The target is 8-oxo-dGTP diphosphatase from Legionellales.

Target sequence: MASTSQVSVAIGVIRQDASILVTRRLPSVDCPNLWEFPGGKMQQHETVEAGLARELYEEINIQVVSCRPVVQFRHVYSHAIVTAYVYLIQHYLGEPKSIEGQQMQWVTLEEILDLNMLDANKVIISQL

Starting minibinder: MTMLEAWDKLEELGWDIDPSEFKQQSPNVSSVAGYNEDGDKATIYQEYDPNKPVKVKIVIEKA

Co-folded model of the target and the binder:
């Protein structure tokens, strides 16, 4: 049995023209007030596609129709190994809106450079 | 080359890449695959190394 916890997260890159949707972490959570791409922890036995669809519906009220992988990466933190599955959302239904209270913003890749983002987002941005 | 670029290239060449064929090959290597009309299989491998650019490789297996 591993002594380090394993966490899988599903992350969605949502584009509208030249802009990408980002959300801001709440003040009450770890790494507060940093900007990130929407997503969250996958449940046990959940496929990446199912986890992605569920998280995006819960956070920003969209139904994912089609997506394709951007990058998968892992990072070892002091007490956890995080595996991130990052997908481009090609088609979705509904209009994105913040369900969980996070700030939500459409930004270009140039504008992302001026945002205070989670460090892991650099990997994602490099693949877009 | 990125995963998105590899995917687009293969679709242009006639492969139908299937996101449900995603596989975690090892802790740092993942893949997705698909087939063309001749039954040839294309697999796109992605390797993550935190100290290097993300590496993407396409492997074709003829039917």

None of these binders has been made or tested, so every structure and every effect on binding is a computed prediction.

## Candidate 1: position 8

We begin by changing the binder's aspartate 8 to tyrosine, and predicted affinity decreases sharply from the baseline, our best design so far. Asp8, in the first helix, forms a salt bridge with the target's Arg68. The variant has no reliable pose, but a bulky, neutral ring is probably a poor substitute for that short acid.

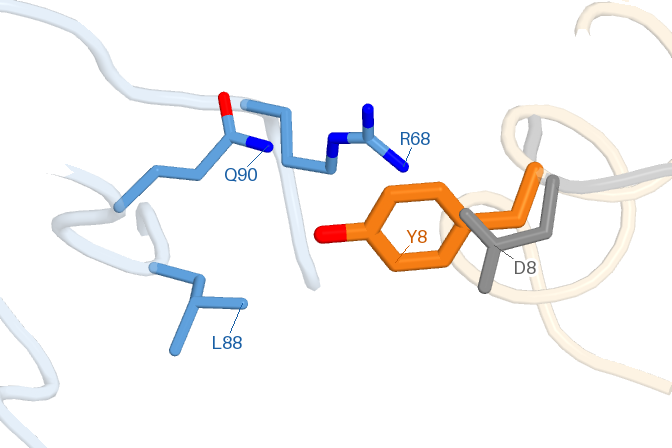
Aspartate 8 to tyrosine, overlaid on the baseline pose near Arg68 and Leu88, with the old side chain gray, the new one orange and target residues blue. Dashes in these pictures mark polar contacts in a single prediction; only those that persist from model to model count as bonds in the text.

## Candidate 2: positions 15, 46 and 54

Next come tryptophan 15 to tyrosine, glutamine 46 to valine and valine 54 to proline. Predicted affinity decreases steeply. Trp15, in a loop, has no lasting target contact. Gln46, on the second strand, rests against the target's Val71 and hydrogen-bonds to the backbone of Gln72, which valine's side chain cannot do. Val54, in a loop, touches the target's Gln127. The new pose is uncertain, and we cannot single out a cause.

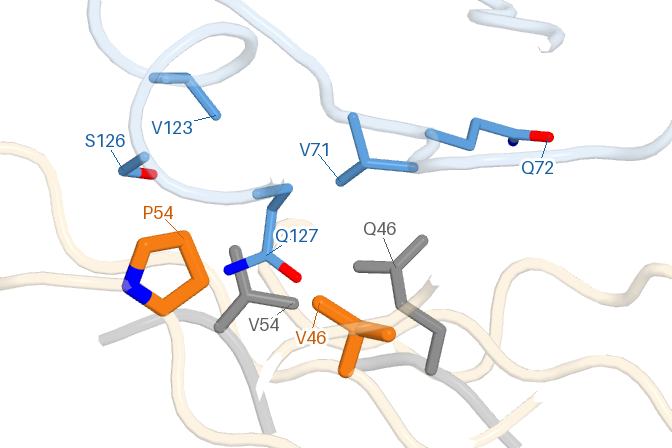
Glutamine 46 to valine and valine 54 to proline, with target Val71, Gln72 and Gln127.

## Candidate 3: position 48

Changing tyrosine 48 to isoleucine brings a large decrease in predicted affinity. From its loop, Tyr48 lies against the target's Phe73 and Val123. Isoleucine gives no dependable pose, which suggests that this patch needs the reach or flat face of a ring.

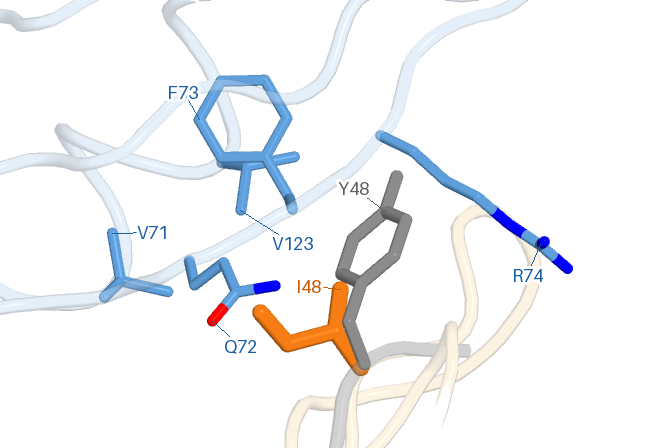
Tyrosine 48 to isoleucine, beside target Phe73 and Val123.

## Candidate 4: position 46

With glutamine 46 to glutamate, predicted affinity decreases greatly. The shape is nearly the same, but glutamine's amide can donate a hydrogen bond and a carboxylate cannot. The pose is unresolved, so we can only infer that losing the bond to the target's Gln72 backbone, or placing charge against Val71, is costly.

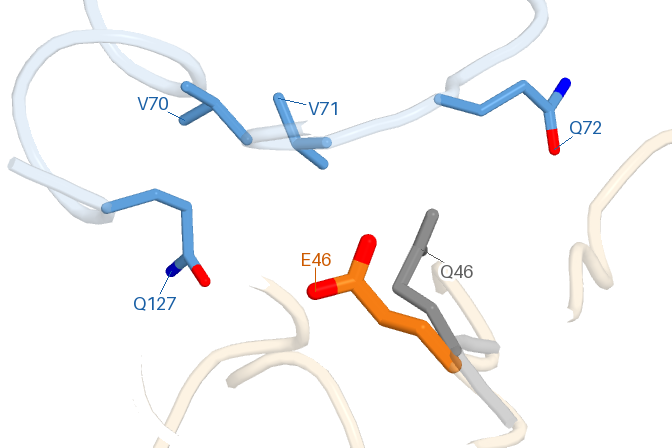
Glutamine 46 to glutamate, overlaid on the baseline pose by target Val71 and Gln72.

## Candidate 5: position 27

Now take proline 27 to arginine: predicted affinity decreases. Pro27 sits in a loop against the target's Arg74. The variant cannot be placed with confidence, though a positive charge near that arginine and a looser loop are both plausible penalties.

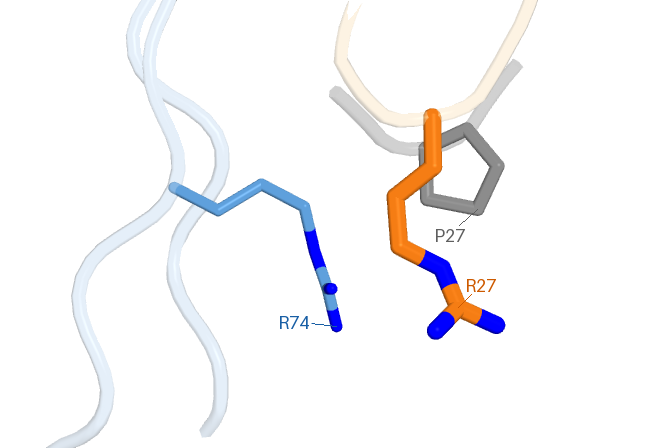
Proline 27 to arginine, next to target Arg74.

## Candidate 6: positions 4, 22 and 46

This candidate combines leucine 4 to phenylalanine, phenylalanine 22 to methionine and glutamine 46 to glutamate. Predicted affinity decreases. In the baseline, helical Leu4 nestles against the target's Arg68, Val70 and Leu88, while the loop residue Phe22 meets Tyr85. No clear pose emerges. Glu46 is harmful alone and could account for the loss, leaving the other changes unjudged.

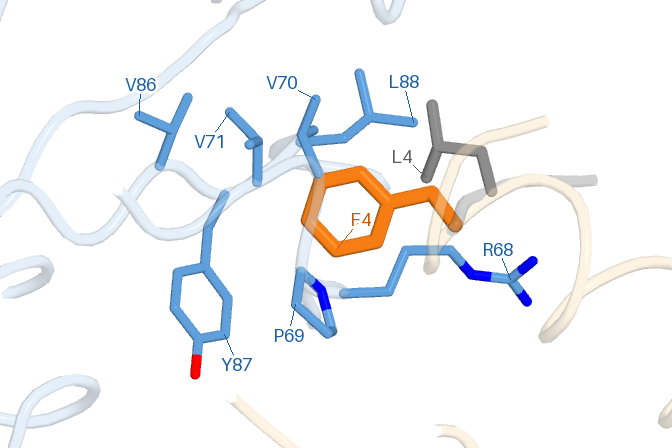
Leucine 4 to phenylalanine, overlaid on the baseline pose near target Arg68, Val70 and Leu88.

## Candidate 7: positions 11, 22 and 54

For glutamate 11 to glutamine, phenylalanine 22 to valine and valine 54 to serine, predicted affinity decreases. The first removes the charge that pairs helical Glu11 with the target's Arg68. The others leave less nonpolar surface for the target's Tyr85 and Gln127, respectively. With the pose in doubt, any of them could contribute.

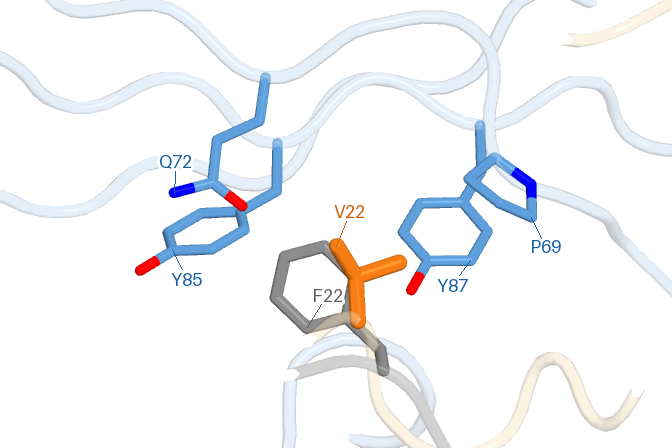
Phenylalanine 22 to valine, with target Pro69, Gln72, Tyr85 and Tyr87.

## Candidate 8: position 54

Valine 54 to glycine, on its own, strongly decreases predicted affinity. Glycine has no side chain to rest on the target's Gln127, and it makes the loop more flexible. Either effect might explain why the model finds no convincing pose.

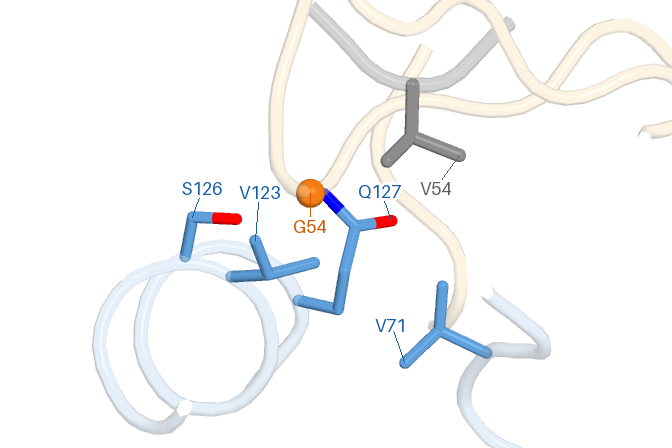
Valine 54 to glycine, overlaid on the baseline pose near target Val123 and Gln127.

## Candidate 9: position 22

When we change phenylalanine 22 to tryptophan, predicted affinity increases. Phenylalanine meets just the target's Tyr85, whereas tryptophan spreads across Pro69, Val71, Gln72, Tyr85, Val86 and Tyr87. The larger ring system apparently covers a mostly nonpolar strand surface that was underused. We carry Trp22 into the baseline.

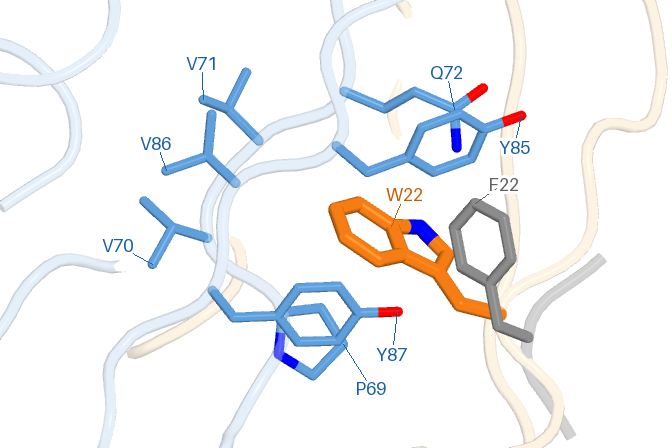
Phenylalanine 22 to tryptophan, among target Pro69, Val71, Gln72, Tyr85 and Tyr87.

## Candidate 10: position 2

Predicted affinity decreases with threonine 2 to serine. Thr2, just before the first helix, leans on the target's Gln127, and serine only grazes it. The missing methyl group probably supplied that packing, so threonine stays.

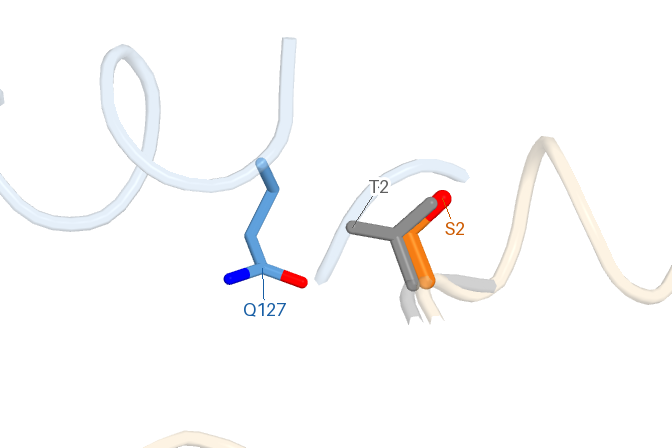
Threonine 2 to serine, beside target Gln127.

## Candidate 11: positions 4, 11 and 30

Here we have leucine 4 to isoleucine, glutamate 11 to threonine and serine 30 to alanine, and predicted affinity is essentially unchanged. Ile4 keeps the target's Val70 but loses Leu88, and Thr11 gives up the salt bridge to Arg68. On the first strand, Ala30 touches the target's Gln72 as serine did.

Elsewhere, the binder's Val32, Gln46 and Val54 gain packing on Pro69, Gln72 and Val71, respectively, while Gln46 loses a hydrogen bond to the Val70 backbone. Gains may offset losses, and the Glu11 bridge looks dispensable in this combination. The baseline stands.

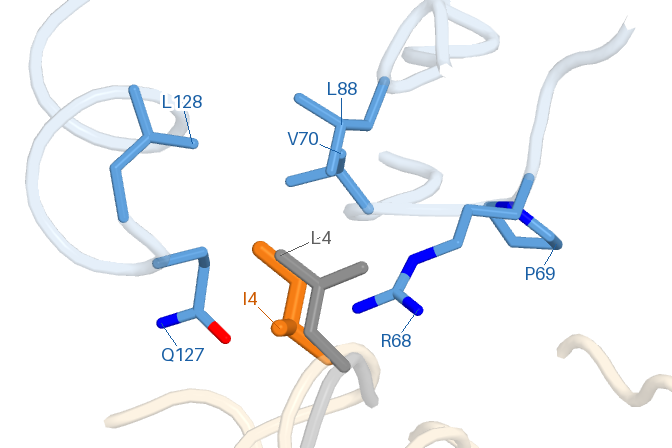
Leucine 4 to isoleucine, near target Val70 and Leu88.

## Candidate 12: position 25

Glutamine 25 to valine leaves predicted affinity about where it was. Neither side chain makes steady contact with the target from this loop position, and we keep glutamine.

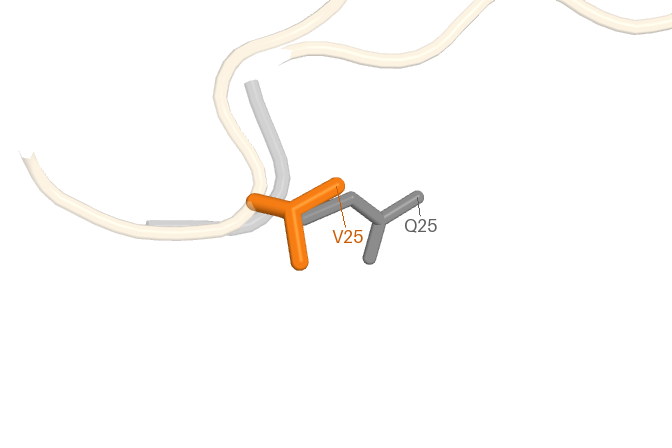
Glutamine 25 to valine, with no target residue close enough to draw.

## Candidate 13: position 8

Aspartate 8 to proline produces a steep decrease in predicted affinity, and no trustworthy pose. Like tyrosine, proline cannot form the salt bridge with the target's Arg68. It also lacks the backbone hydrogen that a helix needs, so it may distort the binder as well.

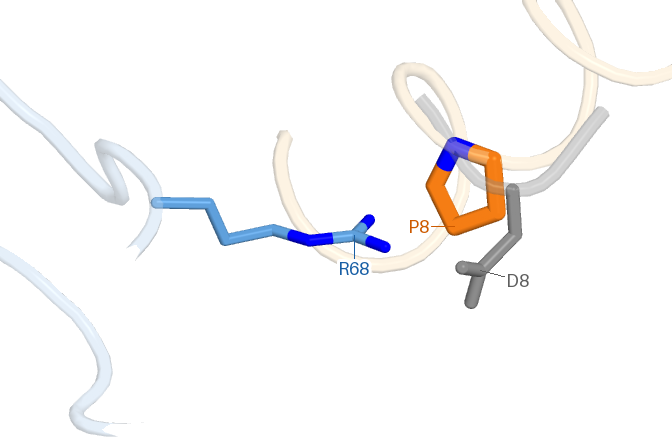
Aspartate 8 to proline, by target Arg68.

## Candidate 14: positions 23, 24 and 54

Together, lysine 23 to proline, glutamine 24 to glutamate and valine 54 to isoleucine increase predicted affinity. All are in loops. Position 23 has no stable target contact before or after, though proline may stiffen the chain. Gln24 only brushes the target's Gln72, Arg74 and Tyr85 in the baseline, whereas Glu24 forms a salt bridge with Arg74. Ile54 keeps the contact with Gln127.

The binder's Pro19 backbone now hydrogen-bonds to the target's Tyr87, and Ser20 makes backbone-to-backbone bonds with Val48 and Glu49. Meanwhile, the binder's Thr2, Trp22 and Ser30 lose packing on Gln127, Val86 and Gln72, respectively. The salt bridge is an appealing explanation, but no change is isolated. All three join the baseline.

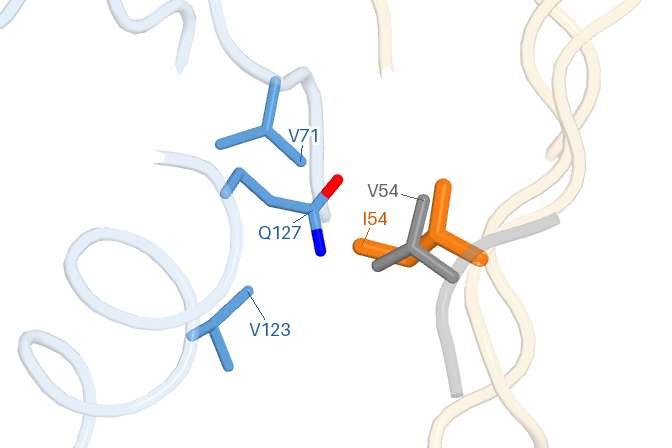
Valine 54 to isoleucine, near target Val71, Val123 and Gln127.

## Candidate 15: positions 8, 20 and 30

With aspartate 8 to glutamate, serine 20 to alanine and serine 30 to aspartate, predicted affinity decreases markedly. Glu8 keeps the charge facing the target's Arg68 but lengthens its reach. Ser20, in a loop, lies against the target's Glu49, and alanine could in principle keep its backbone bonds. Asp30 adds charge where serine hardly meets Gln72. Without a settled pose, the cause remains open.

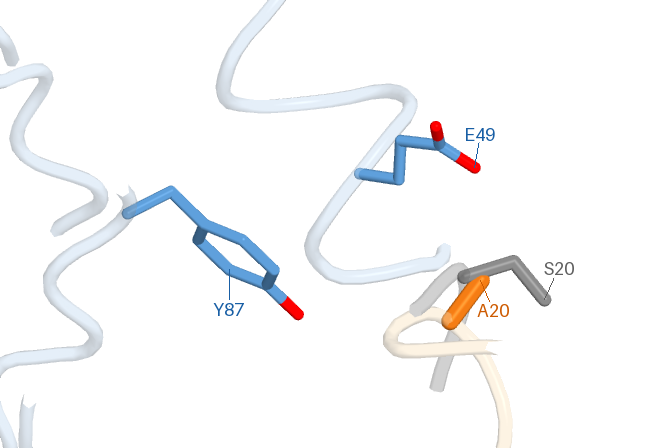
Serine 20 to alanine, overlaid on the baseline pose near target Glu49 and Tyr87.

## Candidate 16: position 25

We return to glutamine 25 to valine, and on this baseline predicted affinity increases. Neither residue holds a target contact, so contacts do not explain it. Perhaps valine favors a useful loop shape now that Pro23 and Glu24 precede it. Val25 is carried forward.

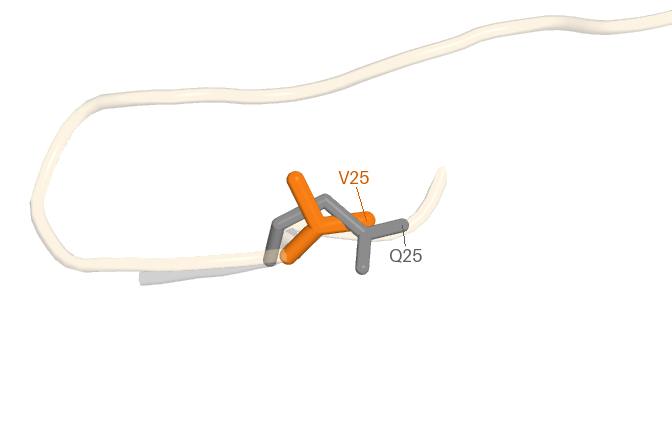
Glutamine 25 to valine, with no target residue within drawing range.

## Candidate 17: position 21

Changing glutamate 21 to lysine decreases predicted affinity. Glu21, in a loop, rests on the target's Thr47, and lysine loses that contact. The binder's Asp18 also stops sitting close to the target's Glu49, but easing that like-charge pairing apparently fails to compensate.

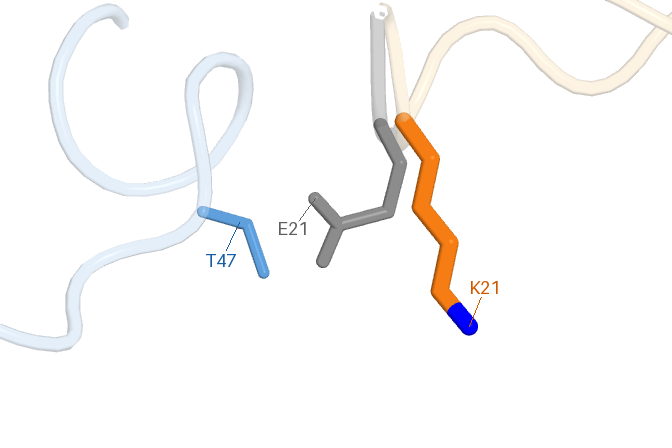
Glutamate 21 to lysine, beside target Thr47.

## Candidate 18: position 57

Lysine 57 to arginine makes little difference to predicted affinity. This third-strand position keeps its positive charge and has no persistent target contact either way. The baseline retains lysine.

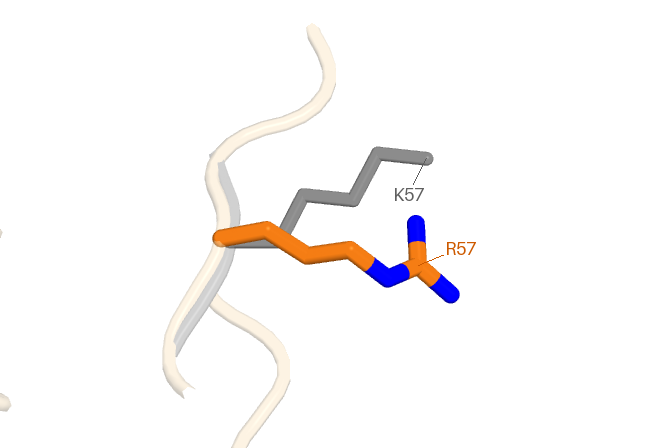
Lysine 57 to arginine, with no target residue near enough to show.

## Candidate 19: positions 13, 16 and 55

Now we combine leucine 13 to methionine, aspartate 16 to threonine and lysine 55 to isoleucine. Predicted affinity decreases greatly. These residues sit in the first helix, a loop and the third strand, and none engages the target steadily before or after. The binder's Thr2 regains the target's Gln127, and Asp18 is no longer close to Glu49. Those contacts do not explain the loss, which may arise within the binder's fold.

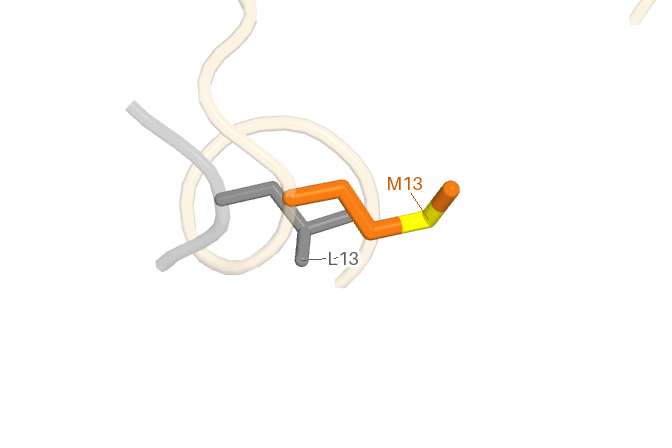
Leucine 13 to methionine, with no target residue close enough to draw.

## What this target wants

The best design is candidate 16, whose predicted affinity is far above that of the start and whose modelled interface is confident. It carries Trp22, Pro23, Glu24, Val25 and Ile54.

Final sequence: MTMLEAWDKLEELGWDIDPSEWPEVSPNVSSVAGYNEDGDKATIYQEYDPNKPIKVKIVIEKA

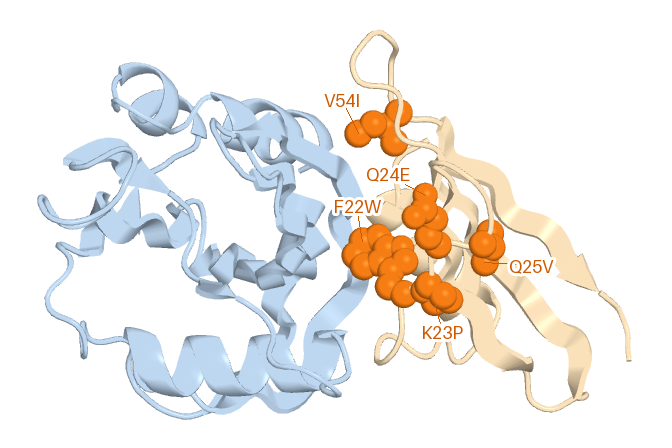
The final complex, with the target pale blue, the binder pale orange and side chains that differ from the start as orange spheres.

The predictions favor broad nonpolar coverage of the target's strands. On the binder, that means tryptophan at 22 across Pro69, Val71, Tyr85 and Tyr87, tyrosine at 48 on Phe73, and a branched nonpolar residue at 54 against Gln127. The binder's Met3, Leu4 and Trp7 cover the stretch from Arg68 to Val70.

Around that packing, they favor acids facing the target's arginines: Asp8 at Arg68, with Glu11 seemingly more replaceable, and Glu24 at Arg74, although Glu24 arrives only with other changes. They also favor a neutral amide at binder position 46 for the Gln72 backbone, and a loop whose Pro19, Ser20 and Glu21 meet the target's Tyr87, Val48, Glu49 and Thr47.

The models argue against losing the acid at binder position 8, putting an acid at 46, trimming side chains at 2, 48 or 54, and placing positive residues at 21 or 27. Even positions without target contacts can shift predicted affinity, so each change needs judging in the design that will carry it.